An isoleucine one residue from the C terminus marks this site on the target, a HAD family hydrolase from Eubacteriales. With nearby leucines, it forms a nonpolar patch on a largely helical surface bordered by glutamates.

Target sequence: MYKVAIFDLDGTLLNTLKDLADACNFALRSHGFSEHQIDEYKYFLGNGVYKLVERALPMDKKDGETVDKVLTEFKKYYEKHKSDFTKPYDGIEELLIALKETGIKTAVVSNKPHEFAVEIVERYFGKSFDIVFGKREGYLAKPDPTTVIETLNHFKCKKEEAVYIGDSDVDMFTGKNAGLFSIGVAWGFRGARELSAAGANKIVYTSEELLSEIIK

Starting sequence of the 64-residue minibinder: HPLLDGVQRADRAANNNEARRRVIAMARSAERQLEAEMGDGGSEEQKRALREILLIGYRARLKL

In silico complex, binder last:
């Protein structure tokens, strides 16, 4: 049984795909750029919102000035609309109850902007998490392990006593870089093939399987 | 383990939400009792029983 479980947010705890896609498509349209199908955003997400916008822009329009303009519009829209369609994945709320009952500490570590991450976690999960870290000024985005290592230090937890849970290759690399056992959730944005190729130590298909692995 | 056996019997018999809420309460009580028996350690049998009790309570909660 692990002492600490560290979760990605988007594509792991919350299905945020439509709200993120809608915000990016609004920002693209506002600046005269072509929109994308919602499912394409599965492959644009995971490396932070700057990278999301850069990936969504045409190849010849990825200059820093253009990215910054579209990103500003994205954040403005997302601030007002981040919970329009966002829902927890099946069984996640019950999972967090079970982890609390066993005394397992929980944290969120996300490349989502910190202010948005804190707000959305509070909205959907209240005080279910002991720590929430989004992307903060002065910290590198995942797969850099610094924020995960900081989380372990806050709990006074050895890396062998913690587990990292996410839905993408970025998460599996983050777990590896931090020296944690990594669990890939196949229900998220990327699926089992990518998780396996990225070196997930375990892949789970349901929230019950995830709970079973954490309390093993 | 006797605590697990009791929870398993109640779970098998549960066919409505009132019964499922009783299973959840039984699982929680059995978990606390088993943790008290284990202290900071516990046998492999106790660890397996605790894990199964937690899963039964979780499954019952999902079916509400």
């Amino acid at each position: 049984m692990y002492k600490v479980a560290i979760f990605d947010l988007d594509g792991t705890l919350l299905n945020t795909l439509k709200d993120l896609a809608d915000a990016c498509n609004f920002a693209l349209r506002s600046h005269g750029f072509s929109e994308h199908q919602i499912d394409e955003y599965k492959y644009f997400l995971g490396n932070g919102v700057y990278k999301l916008v850069e990936r969504a822009l045409p190849m010849d329009k990825k200059d820093g000035e253009t990215v910054d303009k579209v990103l500003t519009e994205f954040k403005k829209y997302y601030e007002k609309h981040k919970s329009d369609f966002t829902k927890p994945y099946d069984g996640i709320e019950e999972l967090l109850i079970a982890l609390k009952e066993t005394g397992i500490k929980t944290a969120v570590v996300s490349n989502k902007p910190h202010e948005f991450a804190v707000e959305i976690v509070e909205r959907y999960f209240g005080k279910s998490f002991d720590i929430v870290f989004g992307k903060r000024e002065g910290y590198l985005a995942k797969p850099d392990p610094t924020t995960v290592i900081e989380t372990l230090n806050h709990f006074k937890c050895k890396k062998e006593e913690a587990v990292y849970i996410g839905d993408s290759d970025v998460d599996m690399f983050t777990g590896k870089n931090a020296g944690l056992f990594s669990i890939g959730v196949a229900w998220g944005f990327r699926g089992a093939r990518e998780l396996s190729a990225a070196g997930a130590n375990k892949i789970v298909y349901t929230s019950e399987e995830l709970l079973s692995e954490i309390i093993k | 383990h006797p605590l697990l056996d009791g929870v398993q019997r109640a779970d098998r018999a549960a066919n409505n939400n009132e019964a499922r809420r009783r299973v959840i309460a039984m699982a929680r009580s059995a978990e606390r009792q088993l943790e008290a028996e284990m202290g900071d350690g516990g046998s492999e049998e106790q660890k397996r029983a605790l894990r199964e009790i937690l899963l039964i309570g979780y499954r019952a909660r999902l079916k509400l």

All structures and binding effects described here are inferred by computation, not measured.

In the starting model, the binder's third helix lays Leu54, Leu55 and Tyr58 across the patch, flanked by Arg51, Arg59, Arg61 and Leu62. Its second helix brings Arg28 and Glu31 near target Glu101. Each variant makes one change to the parent sequence, meaning the best binder up to that point, and is compared with it.

## Variant 1: Leu55→Lys

Leu55→Lys is expected to reduce affinity. In the parent sequence, this third-helix leucine rests against target Leu211, Ser212 and Ile215, whereas the lysine variant cannot be placed reliably. A charged group is probably costly to bury on so nonpolar a surface, and Leu55 stays.

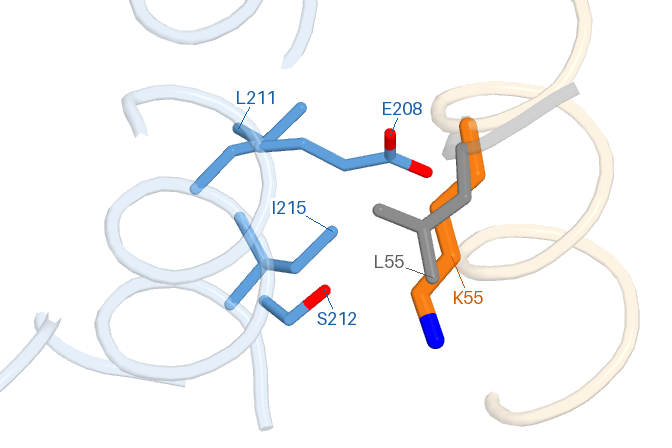
Binder Leu55→Lys, with the old side chain in gray, the new one in orange, and target Glu208, Leu211, Ser212 and Ile215 in blue. The close-ups each come from a single predicted structure, whose polar contacts are dashed; the text follows the consensus of the predictions, so the two can differ.

## Variant 2: Leu54→Ile

With Leu54→Ile, the modelled interaction gets much stronger. Both side chains contact target Thr102 and Ile215. On the neighboring helix, binder Glu31 gains a hydrogen bond to target Thr102 and is no longer close to the like charge of Glu101. Branching nearer the backbone may let the helices seat better, although the contacts do not fully explain so large a gain. Ile54 is carried forward.

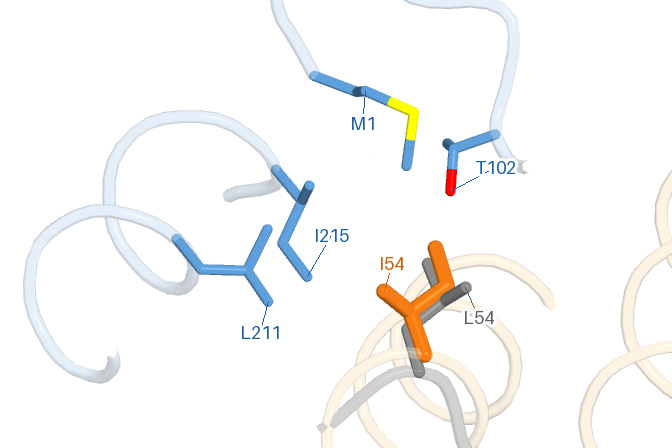
Binder Leu54→Ile beside target Met1, Thr102, Leu211 and Ile215.

## Variant 3: Arg28→Ala

Arg28→Ala is computed to be unfavorable. From the second helix, the arginine lies along target Glu101 and hydrogen bonds to its backbone. Alanine keeps no consistent contact with the target, presumably because it is too short to span the gap.

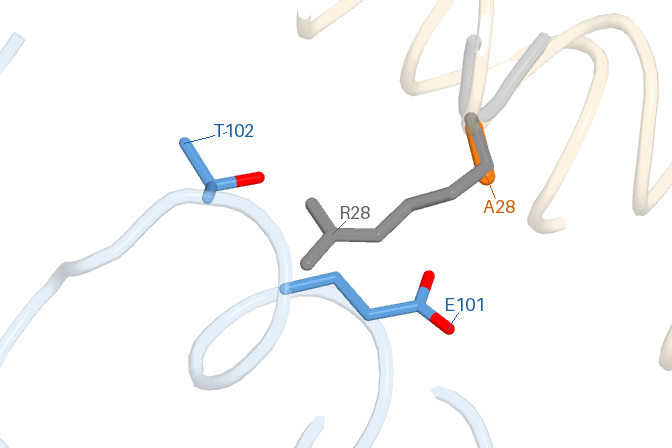
Binder Arg28→Ala near target Glu101 and Thr102.

## Variant 4: Arg59→Asp

Predicted affinity is lower for Arg59→Asp. The third-helix arginine leans on target Glu208 and forms a salt bridge with it. Aspartate instead puts a negative charge near that carboxylate, likely turning an attraction into a repulsion.

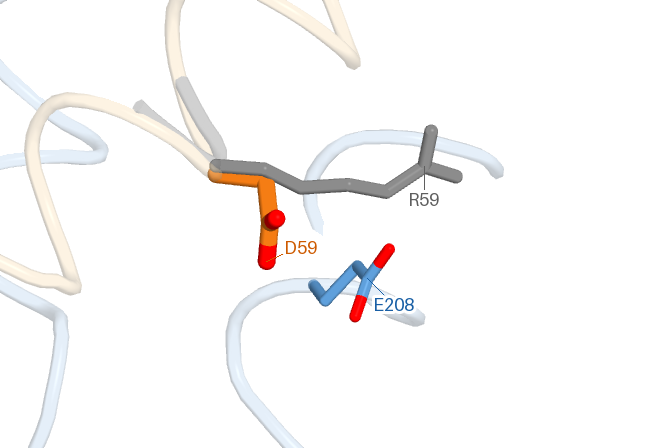
Binder Arg59→Asp opposite target Glu208.

## Variant 5: Ile54→Trp

Ile54→Trp is strongly disfavored by the calculation. Isoleucine fits against target Thr102 and Ile215, but with tryptophan no dependable arrangement of the complex emerges. A space that accepts leucine and prefers isoleucine is probably too tight for an indole ring.

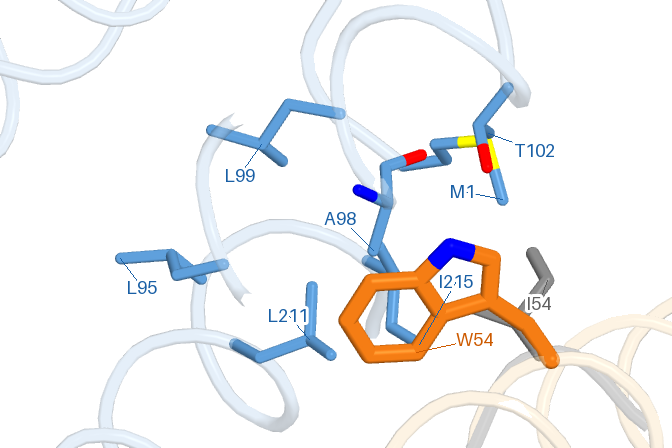
Binder Ile54→Trp overlaid on the parent's pose, among target residues including Leu95, Ala98, Thr102, Leu211 and Ile215.

## Variant 6: Glu31→Asp

Glu31→Asp is expected to reduce affinity sharply. The second-helix glutamate hydrogen bonds to target Thr102, while the placement of the aspartate variant is uncertain. Aspartate holds the same charge closer to the backbone and is less suited to a helix. Either property could contribute, so the loss cannot simply be assigned to the hydrogen bond.

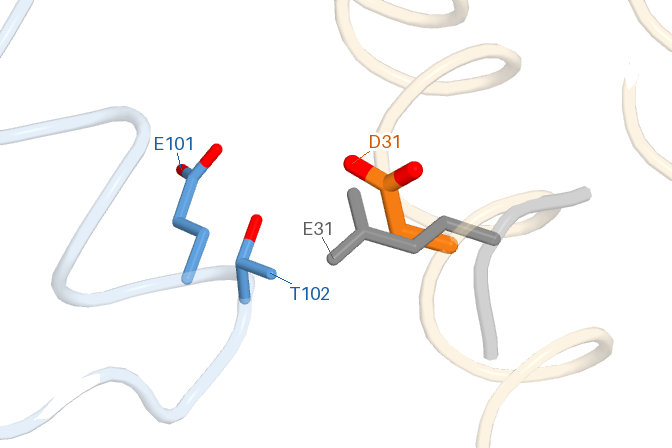
Binder Glu31→Asp superimposed on the parent's pose, with target Glu101 and Thr102.

## Variant 7: Arg51→Met

The modelled interaction gets much weaker with Arg51→Met. This third-helix arginine lies against target Ile215 and hydrogen bonds to Ser212. Methionine offers a flexible nonpolar chain without the guanidinium group, and the variant has no well-defined binding position. The polar tip therefore seems to matter.

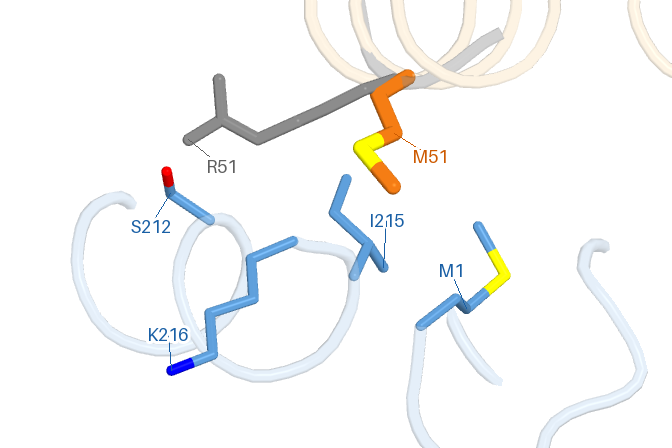
Binder Arg51→Met overlaid on the parent's pose, with target Met1, Ser212, Ile215 and Lys216.

## Variant 8: Arg51→Ile

Arg51→Ile is computed to be highly unfavorable. The model no longer docks the binder with confidence, so the new contacts are unknown. Isoleucine could in principle meet target Ile215, but it lacks the arginine's reach and its side chain cannot hydrogen bond to Ser212.

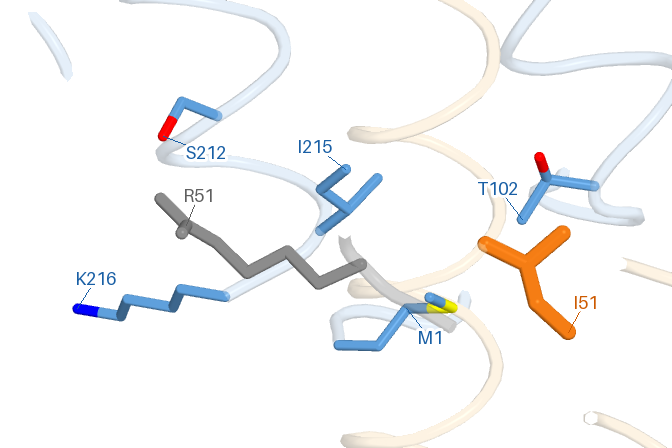
Binder Arg51→Ile set on the parent's pose, near target Met1, Thr102, Ser212, Ile215 and Lys216.

## Variant 9: Arg59→Tyr

For Arg59→Tyr, predicted affinity is much lower. Tyrosine still touches target Glu208, but the salt bridge is gone. Together with the aspartate variant, this suggests that position 59 needs positive charge more than contact alone. The contacts do not explain why tyrosine costs more than aspartate.

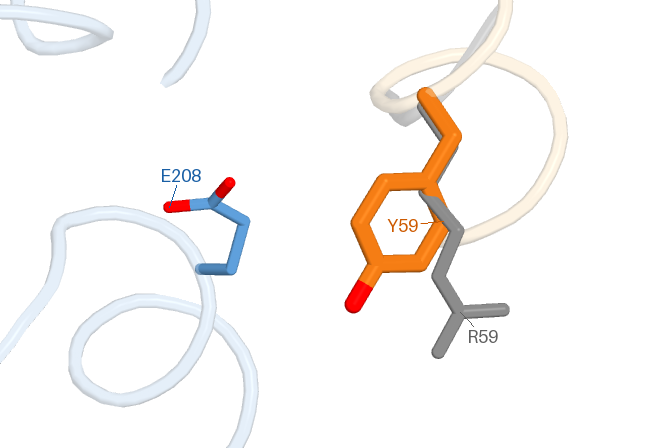
Binder Arg59→Tyr next to target Glu208.

## Variant 10: Arg28→Asn

The calculation disfavors Arg28→Asn. Asparagine hydrogen bonds to target Glu101, but does not lie along that residue as arginine does. As with alanine, the loss may reflect a shorter side chain and the removal of a positive charge beside an acidic residue.

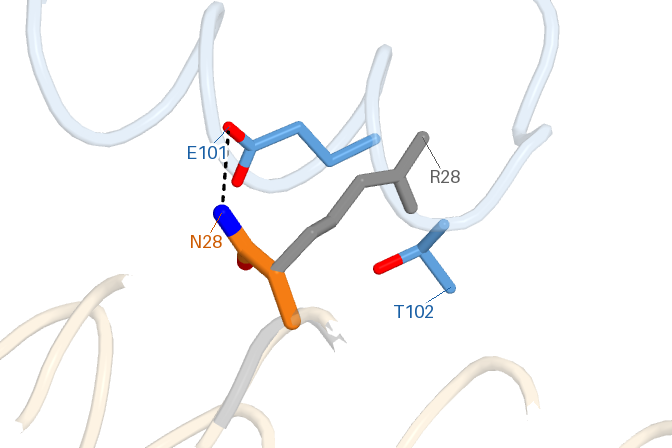
Binder Arg28→Asn with target Glu101 and Thr102.

## Variant 11: Arg61→Lys

Arg61→Lys is expected to reduce affinity greatly. The third-helix arginine stretches over target Glu94 and Ile97 and forms a salt bridge with Glu101. Lysine keeps only the salt bridge, and binder Glu31 and Ile54 both lose contact with target Thr102. Charge alone appears insufficient, and the broader arginine may help hold this side of the interface in place.

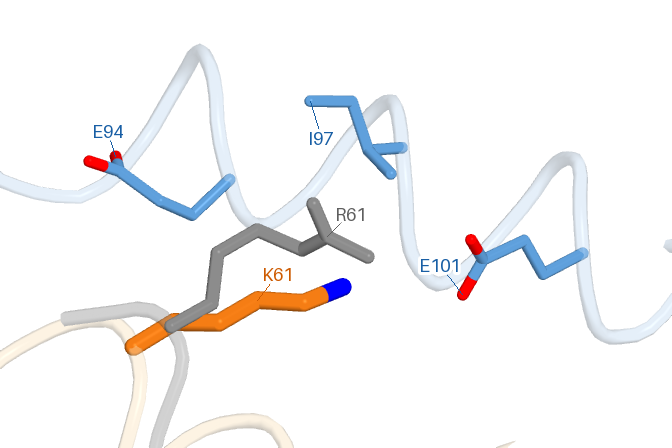
Binder Arg61→Lys alongside target Glu94, Ile97 and Glu101.

## Variant 12: Leu62→Tyr

Leu62→Tyr makes the modelled interaction much weaker. The leucine, near the end of the third helix, sits against target Glu94, while the tyrosine variant yields no trustworthy binding geometry. A rigid aromatic ring may be hard to accommodate at this edge of the site.

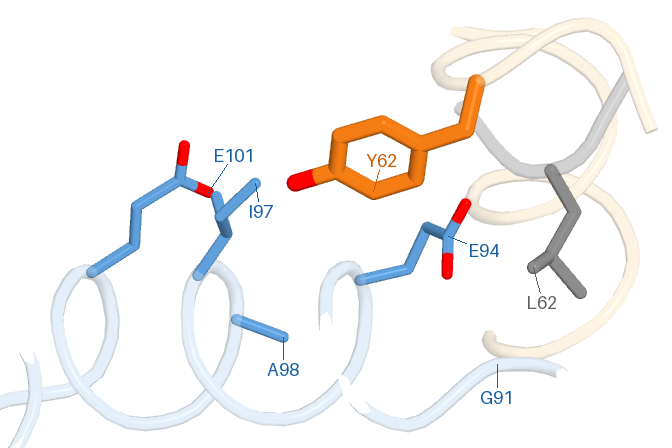
Binder Leu62→Tyr with target Gly91, Glu94, Ile97, Ala98 and Glu101.

## Variant 13: Ile54→Glu

Predicted affinity is far lower with Ile54→Glu. The isoleucine's contacts with target Thr102 and Ile215 give way to a poorly defined complex. A carboxylate here would probably shed water without finding a compensating charge. Taken with the tryptophan variant, this suggests that position 54 is sensitive to both polarity and size.

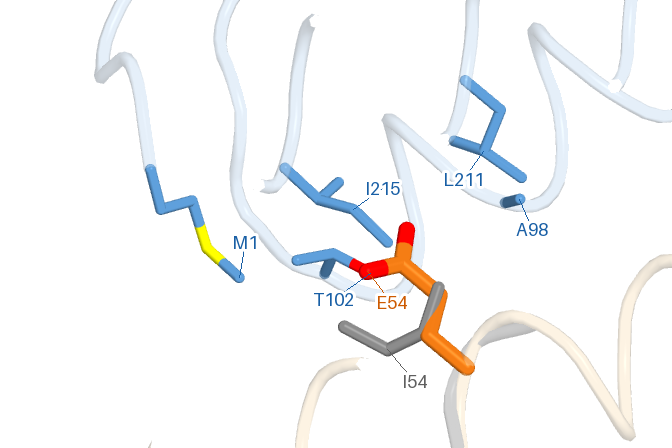
Binder Ile54→Glu superimposed on the parent's pose, among target Met1, Ala98, Thr102, Leu211 and Ile215.

## Variant 14: Tyr58→Ile

Tyr58→Ile is computed to be very unfavorable. At the center of the interface, the tyrosine nestles among target Glu94, Leu95, Glu208 and Leu211, and hydrogen bonds to Ser207 and the backbone of Gly91. With isoleucine, the binder finds no convincing position. The shorter side chain has neither ring nor hydroxyl, so it probably cannot fill this space or satisfy those polar groups.

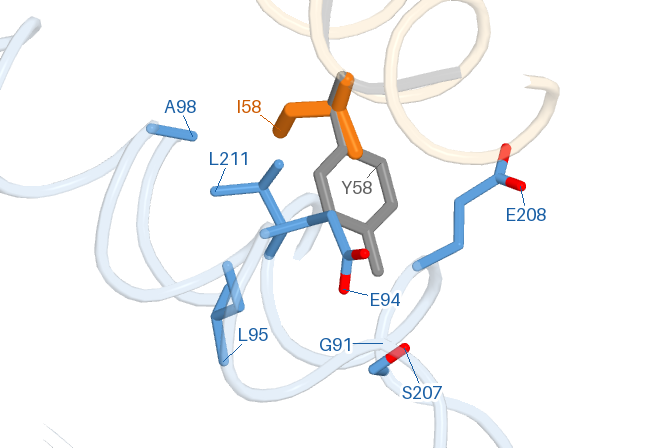
Binder Tyr58→Ile overlaid on the parent's pose, with target residues including Gly91, Glu94, Leu95, Ser207, Glu208 and Leu211.

## Variant 15: Arg51→Leu

Arg51→Leu is heavily disfavored by the calculation. Whereas arginine engages target Ser212 and Ile215, leucine leaves the binder's placement unresolved. Leucine and methionine both suit helices, so the loss they share with isoleucine more likely reflects the absence of a long, charged, hydrogen-bonding side chain.

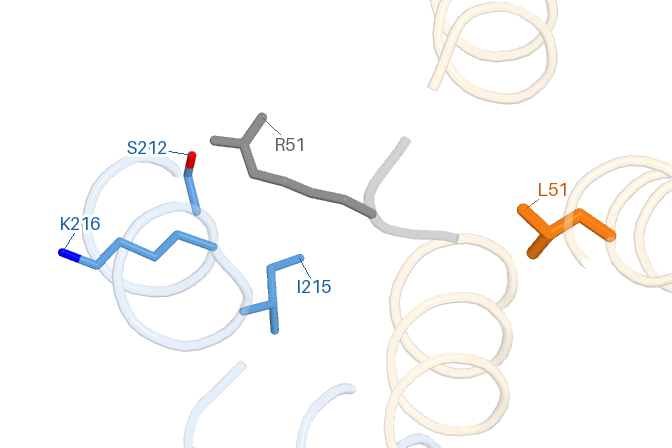
Binder Arg51→Leu set on the parent's pose, beside target Ser212, Ile215 and Lys216.

## Variant 16: Glu31→Ser

Glu31→Ser leaves predicted affinity essentially unchanged. Serine makes no lasting contact with the target, so the hydrogen bond to Thr102 disappears, as does the one from binder Arg28 to the backbone of target Glu101. The Thr102 bond thus seems dispensable, or its loss is offset by removing a negative charge near Glu101. The earlier penalty is then probably specific to aspartate. The parent sequence keeps Glu31.

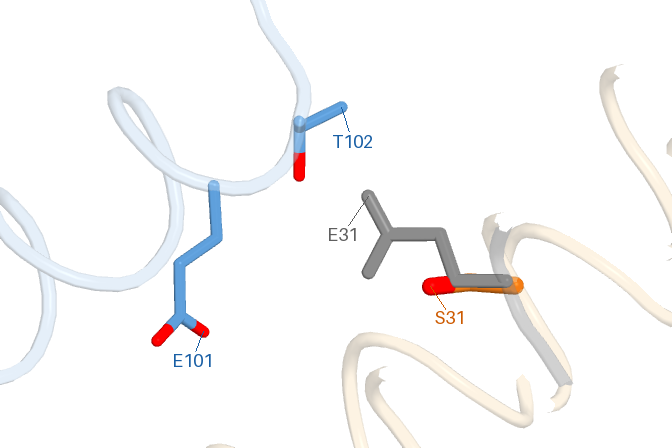
Binder Glu31→Ser facing target Glu101 and Thr102.

## Variant 17: Glu35→His

Glu35→His is expected to enhance affinity. Both residues only graze target Thr102 from the second helix, so direct contacts do not explain the gain. Removing a negative charge near an acidic surface is one possible cause. His35 joins Ile54 in the parent sequence.

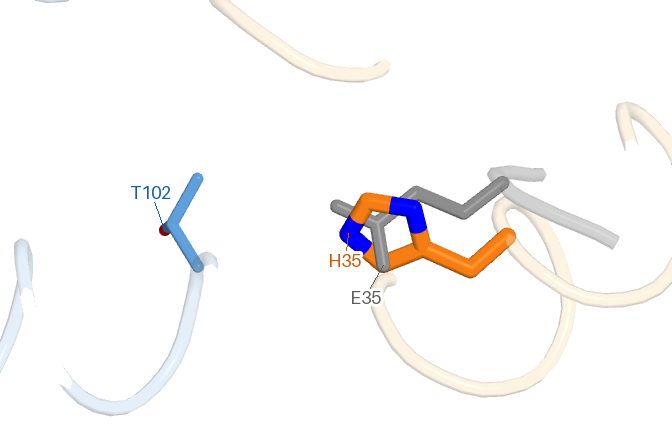
Binder Glu35→His near target Thr102.

## Variant 18: Leu62→Arg

Leu62→Arg is favored by the calculation. Leucine contacts only target Glu94, while arginine keeps that contact, extends to Gly91 and Asp90 in the adjoining loop, and forms a salt bridge with Asp90. A flexible, positive side chain seems to suit this acidic edge in a way that tyrosine does not. Arg62 is retained.

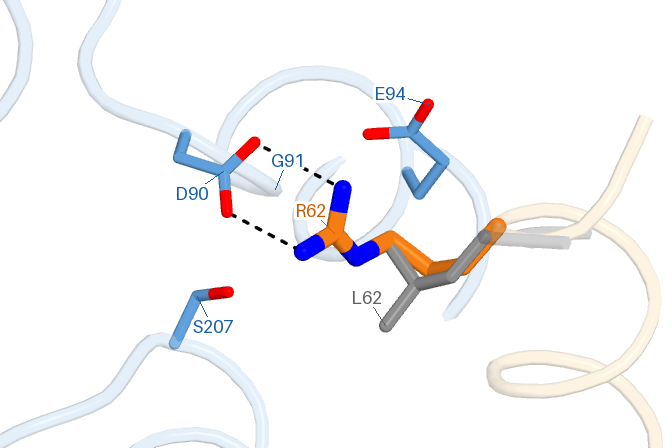
Binder Leu62→Arg with target Asp90, Gly91, Glu94 and Ser207.

## The resulting design

The best design in the series combines Leu54→Ile, Glu35→His and Leu62→Arg. Its predicted affinity is much higher than that of the starting design, and its interface is modelled with confidence.

Final sequence: HPLLDGVQRADRAANNNEARRRVIAMARSAERQLHAEMGDGGSEEQKRALREIILIGYRARRKL

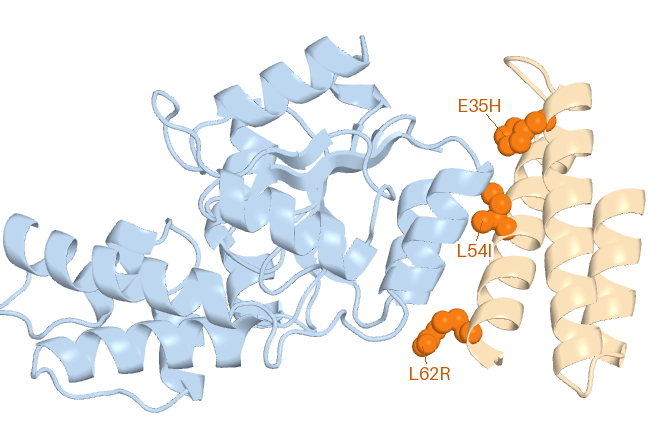
The whole final complex, with the target in pale blue, the binder in pale orange, and the changed side chains Ile54, His35 and Arg62 as orange spheres.

## What the predictions favor

The predictions favor a helix with a closely fitted nonpolar center. Binder Tyr58 supplies a ring against target Leu95 and Leu211 and a hydroxyl for Gly91 and Ser207. Isoleucine is the best residue tried at binder position 54, and together with Leu55 it covers target Leu211 and Ile215.

Around this center, the calculations prefer arginines. Binder Arg59 pairs with target Glu208, Arg62 with Asp90, and both Arg61 and Arg28 with Glu101 in the final model. Binder Arg51 is preferred over every nonpolar replacement tried, although in that model it lies against target Ile215 and Lys216 without its earlier hydrogen bond to Ser212. On the binder's second helix, position 31 accepts glutamate or serine, and histidine is favored over glutamate at 35.

The models argue against charged residues in the center (glutamate at 54, lysine at 55), large aromatics at 54, 59 or 62, aspartate at 31 or 59, and giving up the tyrosine at 58. They also disfavor shortening the flanking arginines, even when, as with lysine at 61, the charge is preserved.